# Mutating a nanobody against a Virgibacillus YolD-like protein

The target was a YolD-like family protein from Virgibacillus.

Target sequence: MQDRGTIKWTASTMMMPEQTAMLKKYFAETEHKEKPILDEQQLADINMKLQCALHNDLTVKVKHFKNHDYYHVKGKLKMINSKRCTLQLNDADHTEIAFENLLDVTVL

Starting nanobody: QVQLVESGGGLVQAGDSLRLSCAASGRTSSIIIMGWFRQAPGKERERVASILTISGSTDYADSVKGRFTISRDNAKRTLYLQMNTLKPEDTAVYYCAALLINGKDYWGQGTQVTVSS

The predicted pose of the binder on its target:
């Protein structure tokens, strides 16, 4: 049952040990990188570079978001899977990257 | 922002052909996949055909292979669906869709195709 009559005051800012532990956990989690929001020019540039690399069989360096961090992979484009919405590279691990996790493409 | 407007739907007889058009406007350089979807009454929306903008590679649902052809005119920023040998089962609202590389999609309002026996 909700207490309608309770008025909360601003209390002292002294932190208790359990509050300190929560803040330490929060700061560790914020060491995780956020997935950046790409603007429309950046997306168009990625499209153009992928098109160029695919048609000319060029090697690319792809920056992508994975596990709260940024990774790079190099290779030729192996395929673009329109059903899975993924990019697959012809690198040693046959890396597959979802379009939504692409951050940058550089033609080498 | 991308806007998509379909046209070319109508009432036809089984065995006839129709060509649907989808005019794309706005910032279309970010589109990586365009496609046609359809939804018949009481059914889930299904993909009919798609085309990758960067390669021209196409994909079709099994139910339309050999009868439907998707194509693009980049200069006019227009997507087409040529539908041949139409069957009553093809009756649906047809939607044009575009997918950007960041996973955002855009849809048209749809155009009705009705195929009578």
């Amino acid at each position: 049952m909700q207490d309608r009559g309770t008025i909360k005051w601003t209390a002292s800012t002294m932190m208790m040990p359990e509050q300190t532990a929560m803040l330490k956990k929060y700061f560790a989690e914020t060491e995780h990188k956020e997935k950046p929001i790409l603007d429309e020019q950046q997306l168009a540039d990625i499209n153009m570079k992928l098109q160029c690399a695919l048609h000319n069989d060029l090697t690319v360096k792809v920056k992508h978001f994975k596990n709260h961090d940024y990774y790079h992979v190099k290779g030729k484009l192996k395929m673009i899977n329109s059903k899975r919405c993924t990019l697959q590279l012809n690198d040693a691990d046959h890396t597959e990257i979802a379009f939504e996790n692409l951050l940058d493409v550089t033609v080498l | 922002q991308v806007q998509l407007v379909e046209s070319g739907g109508g009432l036809v007889q089984a065995g006839d052909s129709l060509r649907l058009s989808c005019a794309a406007s706005g910032r279309t350089s970010s589109i990586i996949i365009m496609g046609w979807f359809r939804q018949a009454p009481g059914k889930e929306r299904e993909r009919v055909a798609s085309i990758l903008t960067i390669s021209g590679s196409t994909d079709y649902a099994d139910s339309v292979k050999g009868r439907f052809t998707i194509s693009r005119d980049n200069a006019k920023r227009t997507l087409y669906l040529q539908m041949n040998t139409l069957k009553p089962e093809d009756t649906a609202v047809y939607y044009c869709a575009a997918l950007l590389i960041n996973g955002k999609d855009y849809w048209g309002q749809g155009t009705q195709v009705t195929v009578s026996s």

All structures and binding outcomes here were predicted by a computer model, and none was measured.

## Round 1: S30N/L52G

The double mutation S30N/L52G was predicted to bind far worse than the starting nanobody, which remained the working design. In CDR1, Ser30 had hydrogen-bonded to the target's Glu40 backbone, touched Leu43 and bonded to Asn47 through its own backbone. In CDR2, Leu52 had rested against target Ile80 and Ser82, and glycine left no side chain to do so. The variant could not be placed reliably on the target, and this round could not divide the loss between the two mutations.

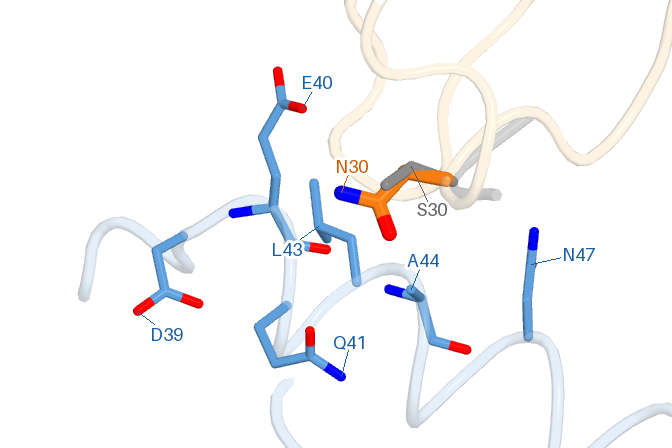
S30N laid onto the earlier pose near target Glu40, Leu43 and Asn47, with the old side chain in gray, the new one in orange and target residues in blue. In every panel, a dashed line is a polar contact in that particular model; a bond that most other predictions lack is treated as absent in the text.

## Round 2: I31S

Predicted affinity fell with I31S. The nanobody's Ile31 had bonded to target Asn47 through its backbone, which serine could in principle also do, yet no dependable binding geometry emerged. That contact did not explain the loss, although the branched side chain may have helped shape CDR1.

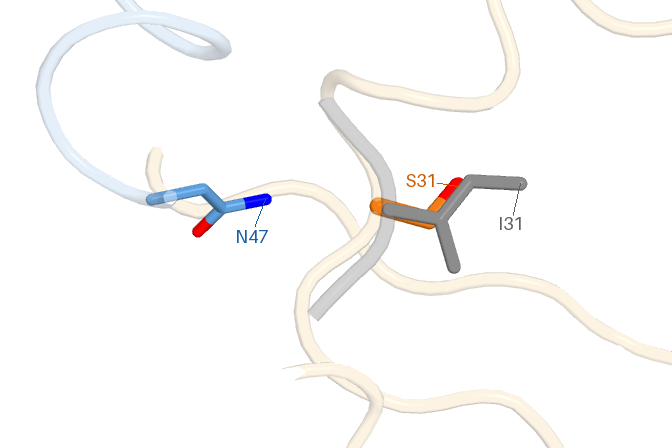
I31S beside target Asn47.

## Round 3: S30W

S30W was strongly disfavored by the calculation. The small binder serine had fitted among target Glu40, Leu43 and Asn47, whereas the tryptophan variant had no convincing placement. An indole ring probably needed more room than this site offered, and it could not readily reproduce the hydroxyl's bond to the Glu40 backbone.

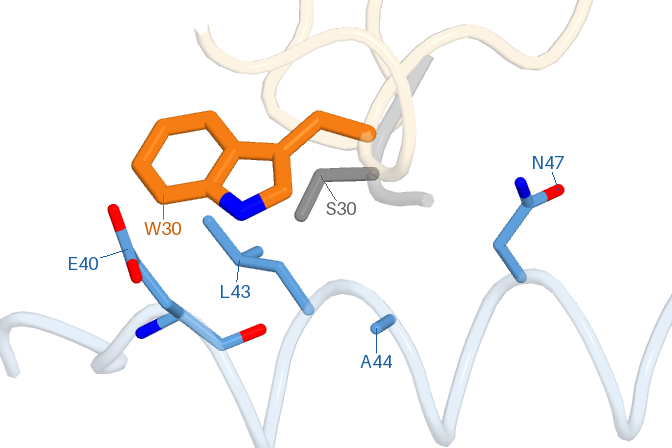
S30W with target Glu40, Leu43, Ala44 and Asn47.

## Round 4: S30N

On its own, S30N was predicted to bind worse. Asparagine is polar like serine, but its longer reach may have suited the nearby backbone of target Glu40 poorly, and the modelled complex was too uncertain to show new contacts. The loss was milder than in round 1, suggesting that L52G had added a cost there.

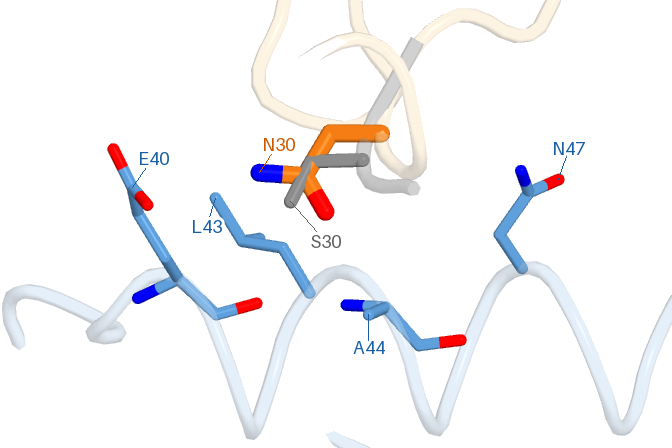
S30N among target Glu40, Leu43, Ala44 and Asn47.

## Round 5: I32P/N102E

With I32P/N102E, predicted affinity fell sharply. Ile32 in CDR1 had leaned on target Phe99, and Asn102 in CDR3 on target Leu43, but neither replacement could be located with confidence. Proline may have distorted its loop, or glutamate may have been unwelcome beside a nonpolar leucine.

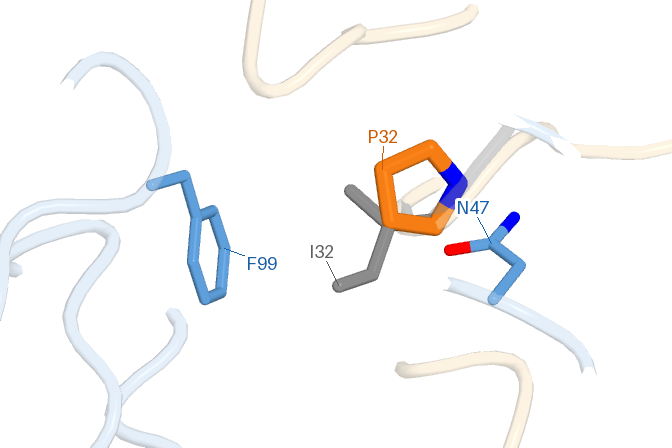
I32P superimposed on the earlier pose, with target Asn47 and Phe99.

## Round 6: I54S

The calculation heavily disfavored I54S. This CDR2 isoleucine had lain against Asn47, Leu50, Gln51 and Leu54 along a target helix, and against Ile80 on a target strand. Small, polar serine probably left much of that partly hydrophobic surface uncovered, and the model found no trustworthy pose.

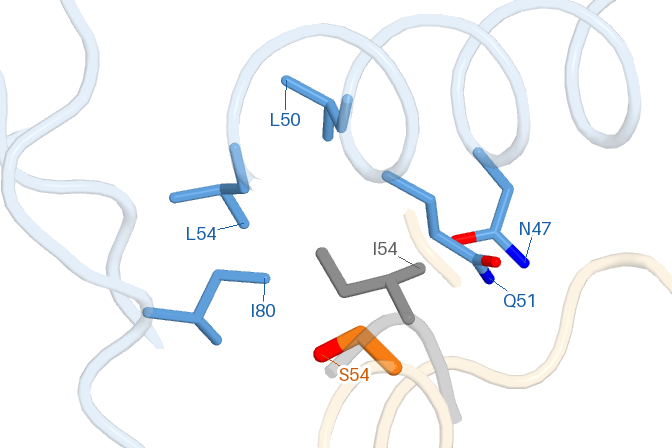
I54S facing target Asn47, Leu50, Gln51, Leu54 and Ile80.

## Round 7: L52E

L52E was predicted to bind much worse. The binder's leucine had covered target Ile80 and Ser82, while the glutamate variant's position was unresolved. Stripping water from a carboxylate to set it against isoleucine is costly, so a need for nonpolar bulk was a plausible reading, consistent with the glycine variant in round 1.

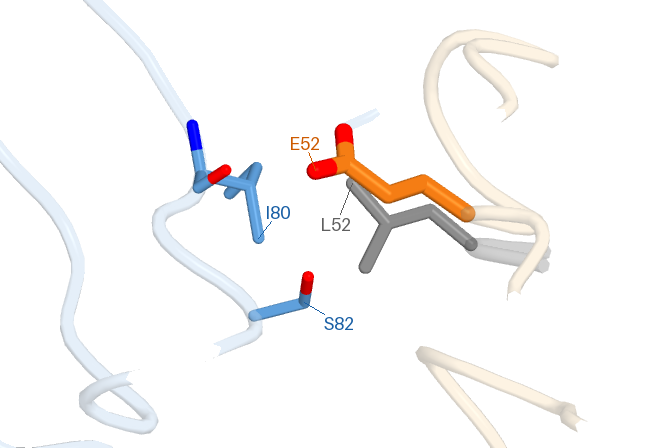
L52E next to target Ile80 and Ser82.

## Round 8: T53D

A large fall in predicted affinity followed T53D. Thr53 in CDR2 had only grazed target Asn47, and the aspartate variant gave no reliable complex. So faint a contact did not account for the result, though the new charge or an altered loop shape might have.

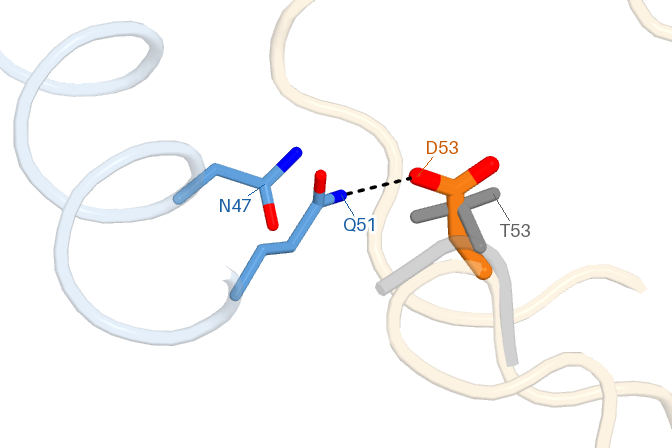
T53D with target Asn47 and Gln51.

## Round 9: I33R

I33R was disfavored by a wide margin in the calculation. Ile33 in CDR1 had sat against target Ser82 and Phe99, and with arginine the pose became uncertain. The long, positive side chain may have crowded this spot or been repelled by the target's nearby Lys83.

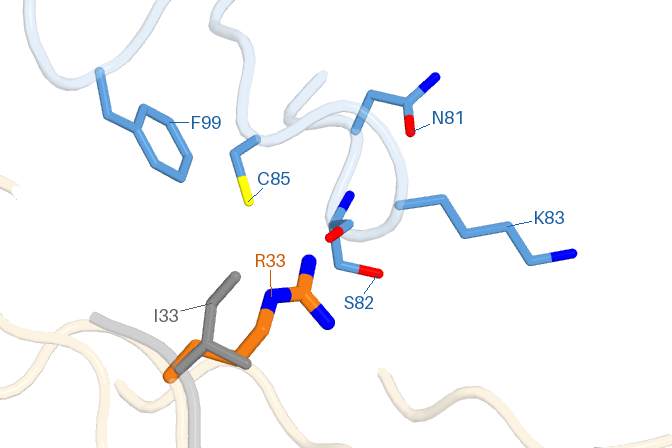
I33R laid onto the earlier pose near target Ser82, Lys83, Cys85 and Phe99.

## Round 10: D59T

The D59T variant was predicted to bind worse, leaving the starting sequence as the working design. Asp59 in CDR2 had lain just within reach of target Ser82 and Lys83, and the threonine's contacts could not be established. Removing a negative charge near that lysine may have cost some attraction, although no salt bridge had been modelled.

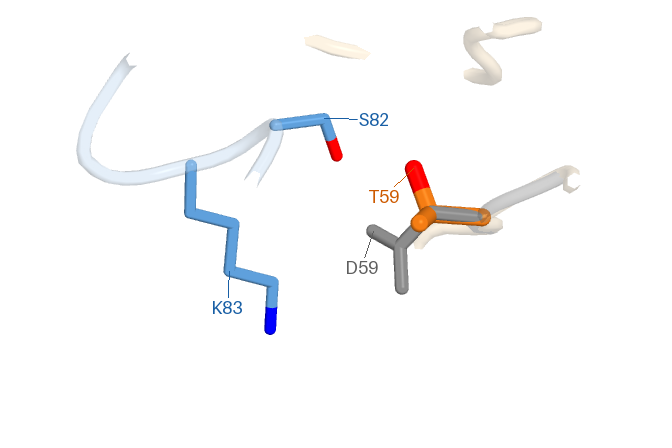
D59T overlaid on the earlier pose beside target Ser82 and Lys83.

## Round 11: R27K/S29R

Predicted affinity rose with R27K/S29R, and both CDR1 mutations entered the working design. Lys27 stayed against target Glu40 but lacked the salt bridge that Arg27 had made. Arg29 kept the backbone hydrogen bond from that position to target Asn47, while the nanobody's Gln1 lost its backbone bond to Glu40.

These contacts did not explain the gain. Extra positive charge near the acidic start of the target helix may have helped, but neither mutation was tested alone.

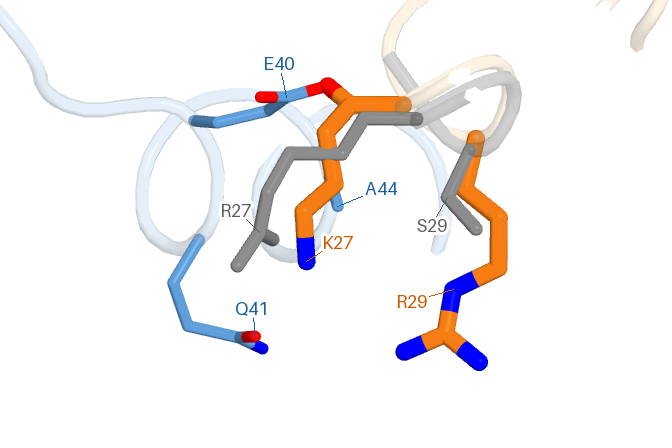
R27K and S29R with target Glu40, Gln41 and Ala44.

## Round 12: S30I/N102D

Against the new working design, S30I/N102D was predicted to bind far worse. Binder Ser30 and Asn102 had both touched target Leu43, and the variant lacked a credible pose. Isoleucine, like asparagine and tryptophan, may have been too large for position 30, while aspartate again put an acid at 102. Either could have been responsible.

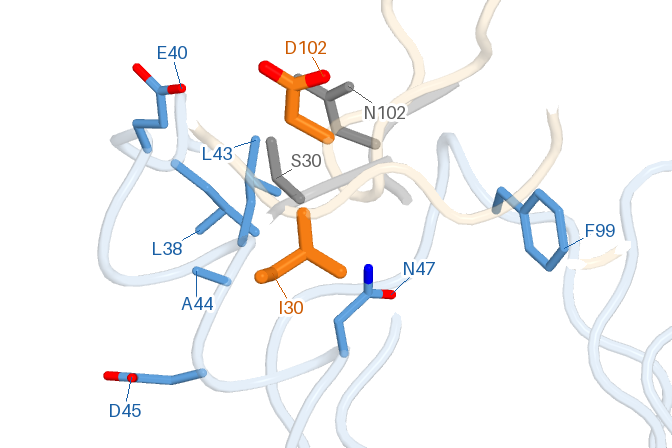
S30I and N102D placed on the earlier pose, with target residues including Glu40, Leu43 and Asn47.

## Round 13: I32N/N102L

The calculation strongly disfavored I32N/N102L. Binder Ile32 had met target Phe99 and binder Asn102 had met target Leu43, but the new contacts were indeterminate. A polar amide was probably a poor partner for the aromatic ring. Leucine at 102 looked chemically reasonable beside Leu43, though its own effect could not be separated out.

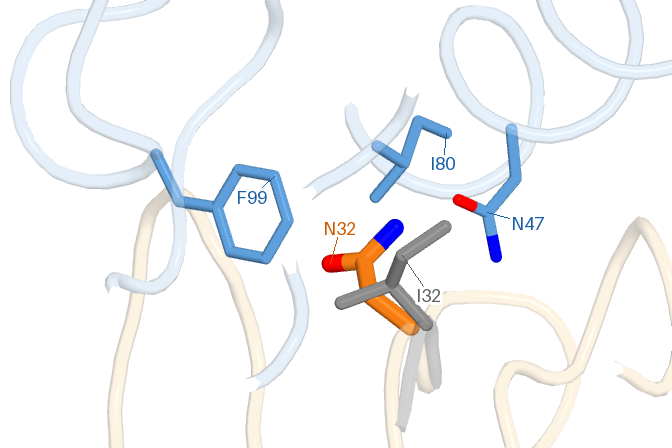
I32N set onto the earlier pose near target Asn47, Ile80 and Phe99.

## Round 14: I33E

I33E was favored by the calculation and carried forward. Where the binder's isoleucine had rested on target Ser82 and Phe99, glutamate formed a hydrogen bond to Ser82. Given the result with arginine, a negative charge near target Lys83 may also have helped.

The surrounding interface shifted as well. Target Gln51 gained hydrogen bonds from binder Thr53 and the backbone of binder Ile32, which also settled against it. Meanwhile binder Leu52 left target Ile80, and binder Ile54 left target Leu50 and Leu54. The new polar contacts apparently outweighed the lost hydrophobic ones.

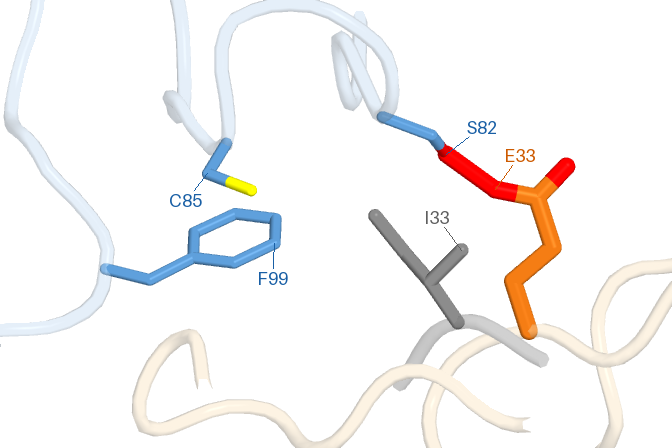
I33E with target Ser82, Cys85 and Phe99.

## Round 15: I32M

I32M lowered predicted affinity and was not kept. Methionine preserved the backbone bond to target Gln51 and the contacts with target Ile80 and Phe99, but no longer nestled against Gln51. In CDR3, Leu99 and Ile101 both lost touch with target Phe99. The flexible, unbranched chain may have filled the site less snugly than isoleucine.

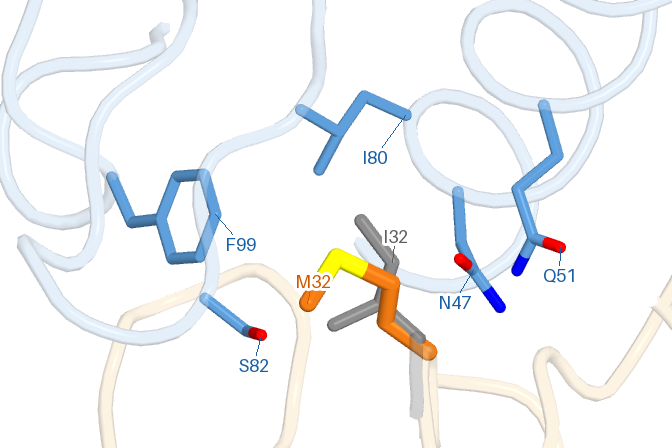
I32M near target Gln51, Ile80 and Phe99.

## Round 16: E33N

Predicted affinity dropped steeply with E33N. Binder Glu33 had hydrogen-bonded to target Ser82, and the asparagine variant could not be docked with any certainty. Being shorter and neutral, asparagine probably offered neither glutamate's reach and charge nor the nonpolar contact of the original isoleucine.

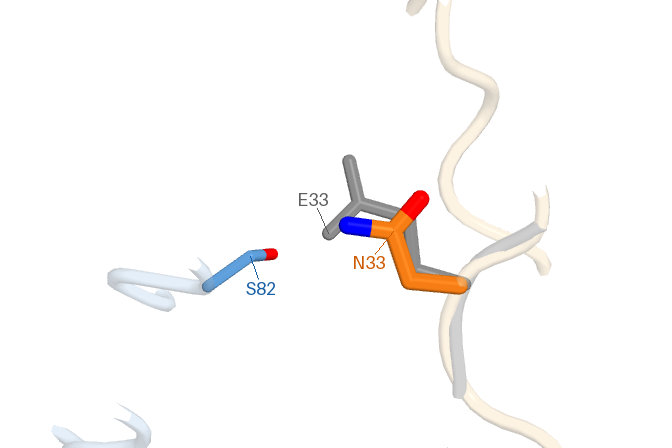
E33N superimposed on the earlier pose beside target Ser82.

## Round 17: E33H/T53V

The pair E33H/T53V was predicted to bind much worse. It changed two hydrogen-bonding binder residues, Glu33 at target Ser82 and Thr53 at target Gln51, and left no well-defined complex. Histidine gave up the negative charge, while valine kept threonine's shape without its hydroxyl. Both changes could have mattered, in unknown shares.

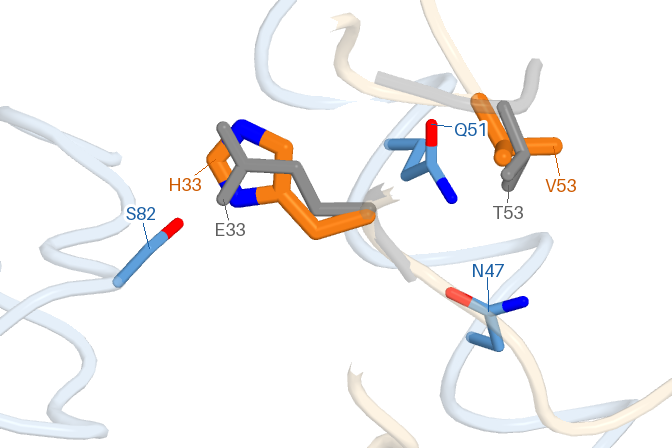
E33H and T53V laid onto the earlier pose with target Asn47, Gln51 and Ser82.

## Round 18: I32L

I32L was predicted to bind better and joined the working design. Leucine retained the backbone bond to target Gln51 and, unlike methionine, stayed close against Gln51 as well as Ile80 and Phe99. Binder Leu99 lost its contact with target Phe99. No new contact explained the gain, but moving the branch one carbon outward may have improved the fit.

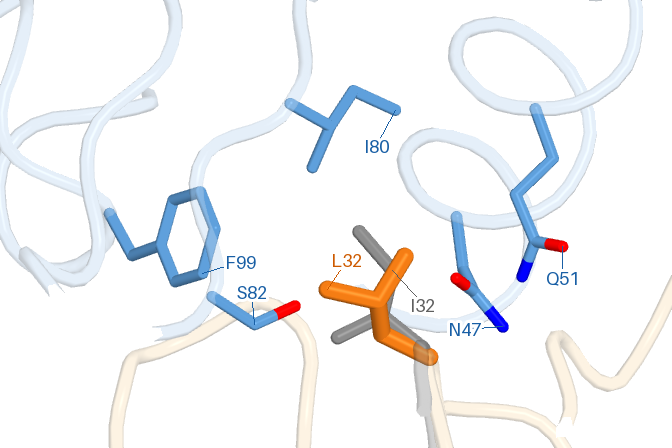
I32L near target Gln51, Ile80 and Phe99.

## The resulting design

The best design overall carried R27K/S29R/I32L/I33E and was predicted to bind far better than the starting nanobody, with a confidently modelled interface. All four mutations lay in CDR1.

Final sequence: QVQLVESGGGLVQAGDSLRLSCAASGKTRSILEMGWFRQAPGKERERVASILTISGSTDYADSVKGRFTISRDNAKRTLYLQMNTLKPEDTAVYYCAALLINGKDYWGQGTQVTVSS

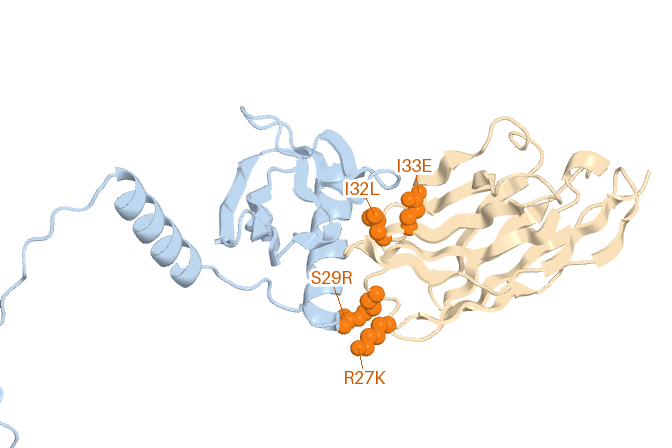
The whole final complex, with the target in pale blue, the nanobody in pale orange and the side chains changed by R27K/S29R/I32L/I33E as orange spheres.

## What this target wants from a binder

The predictions favored a CDR1 that followed the target helix, with backbone bonds from binder positions 29 and 31 to Asn47 and from 32 to Gln51. They preferred a small serine at 30 beside target Leu43, and isoleucine over serine at 31. Position 32 did best with a branched hydrophobic residue, especially leucine, against target Gln51, Ile80 and Phe99, and position 33 with glutamate reaching target Ser82. Binder Lys27 and Arg29, at target Glu40 and Ala44, were favored as a pair.

In CDR2, the calculation supported keeping Leu52, Thr53, Ile54 and Asp59, with Thr53 and Ile54 engaging target Gln51. Other modelled contacts came from positions that were never varied: binder Ser55 on target His55, binder Leu99 on target Ser82 and Cys85, and binder Ile101 on target Leu43, Asn47, Leu50 and Leu102.

The predictions argued against larger residues at binder position 30, methionine at 32, arginine or asparagine at 33, acids at 52 or 53, serine at 54 and threonine at 59. Proline or asparagine at 32, histidine at 33, glycine at 52, valine at 53 and the replacements for Asn102 were tried only in disfavored pairs, so the case against each was less certain.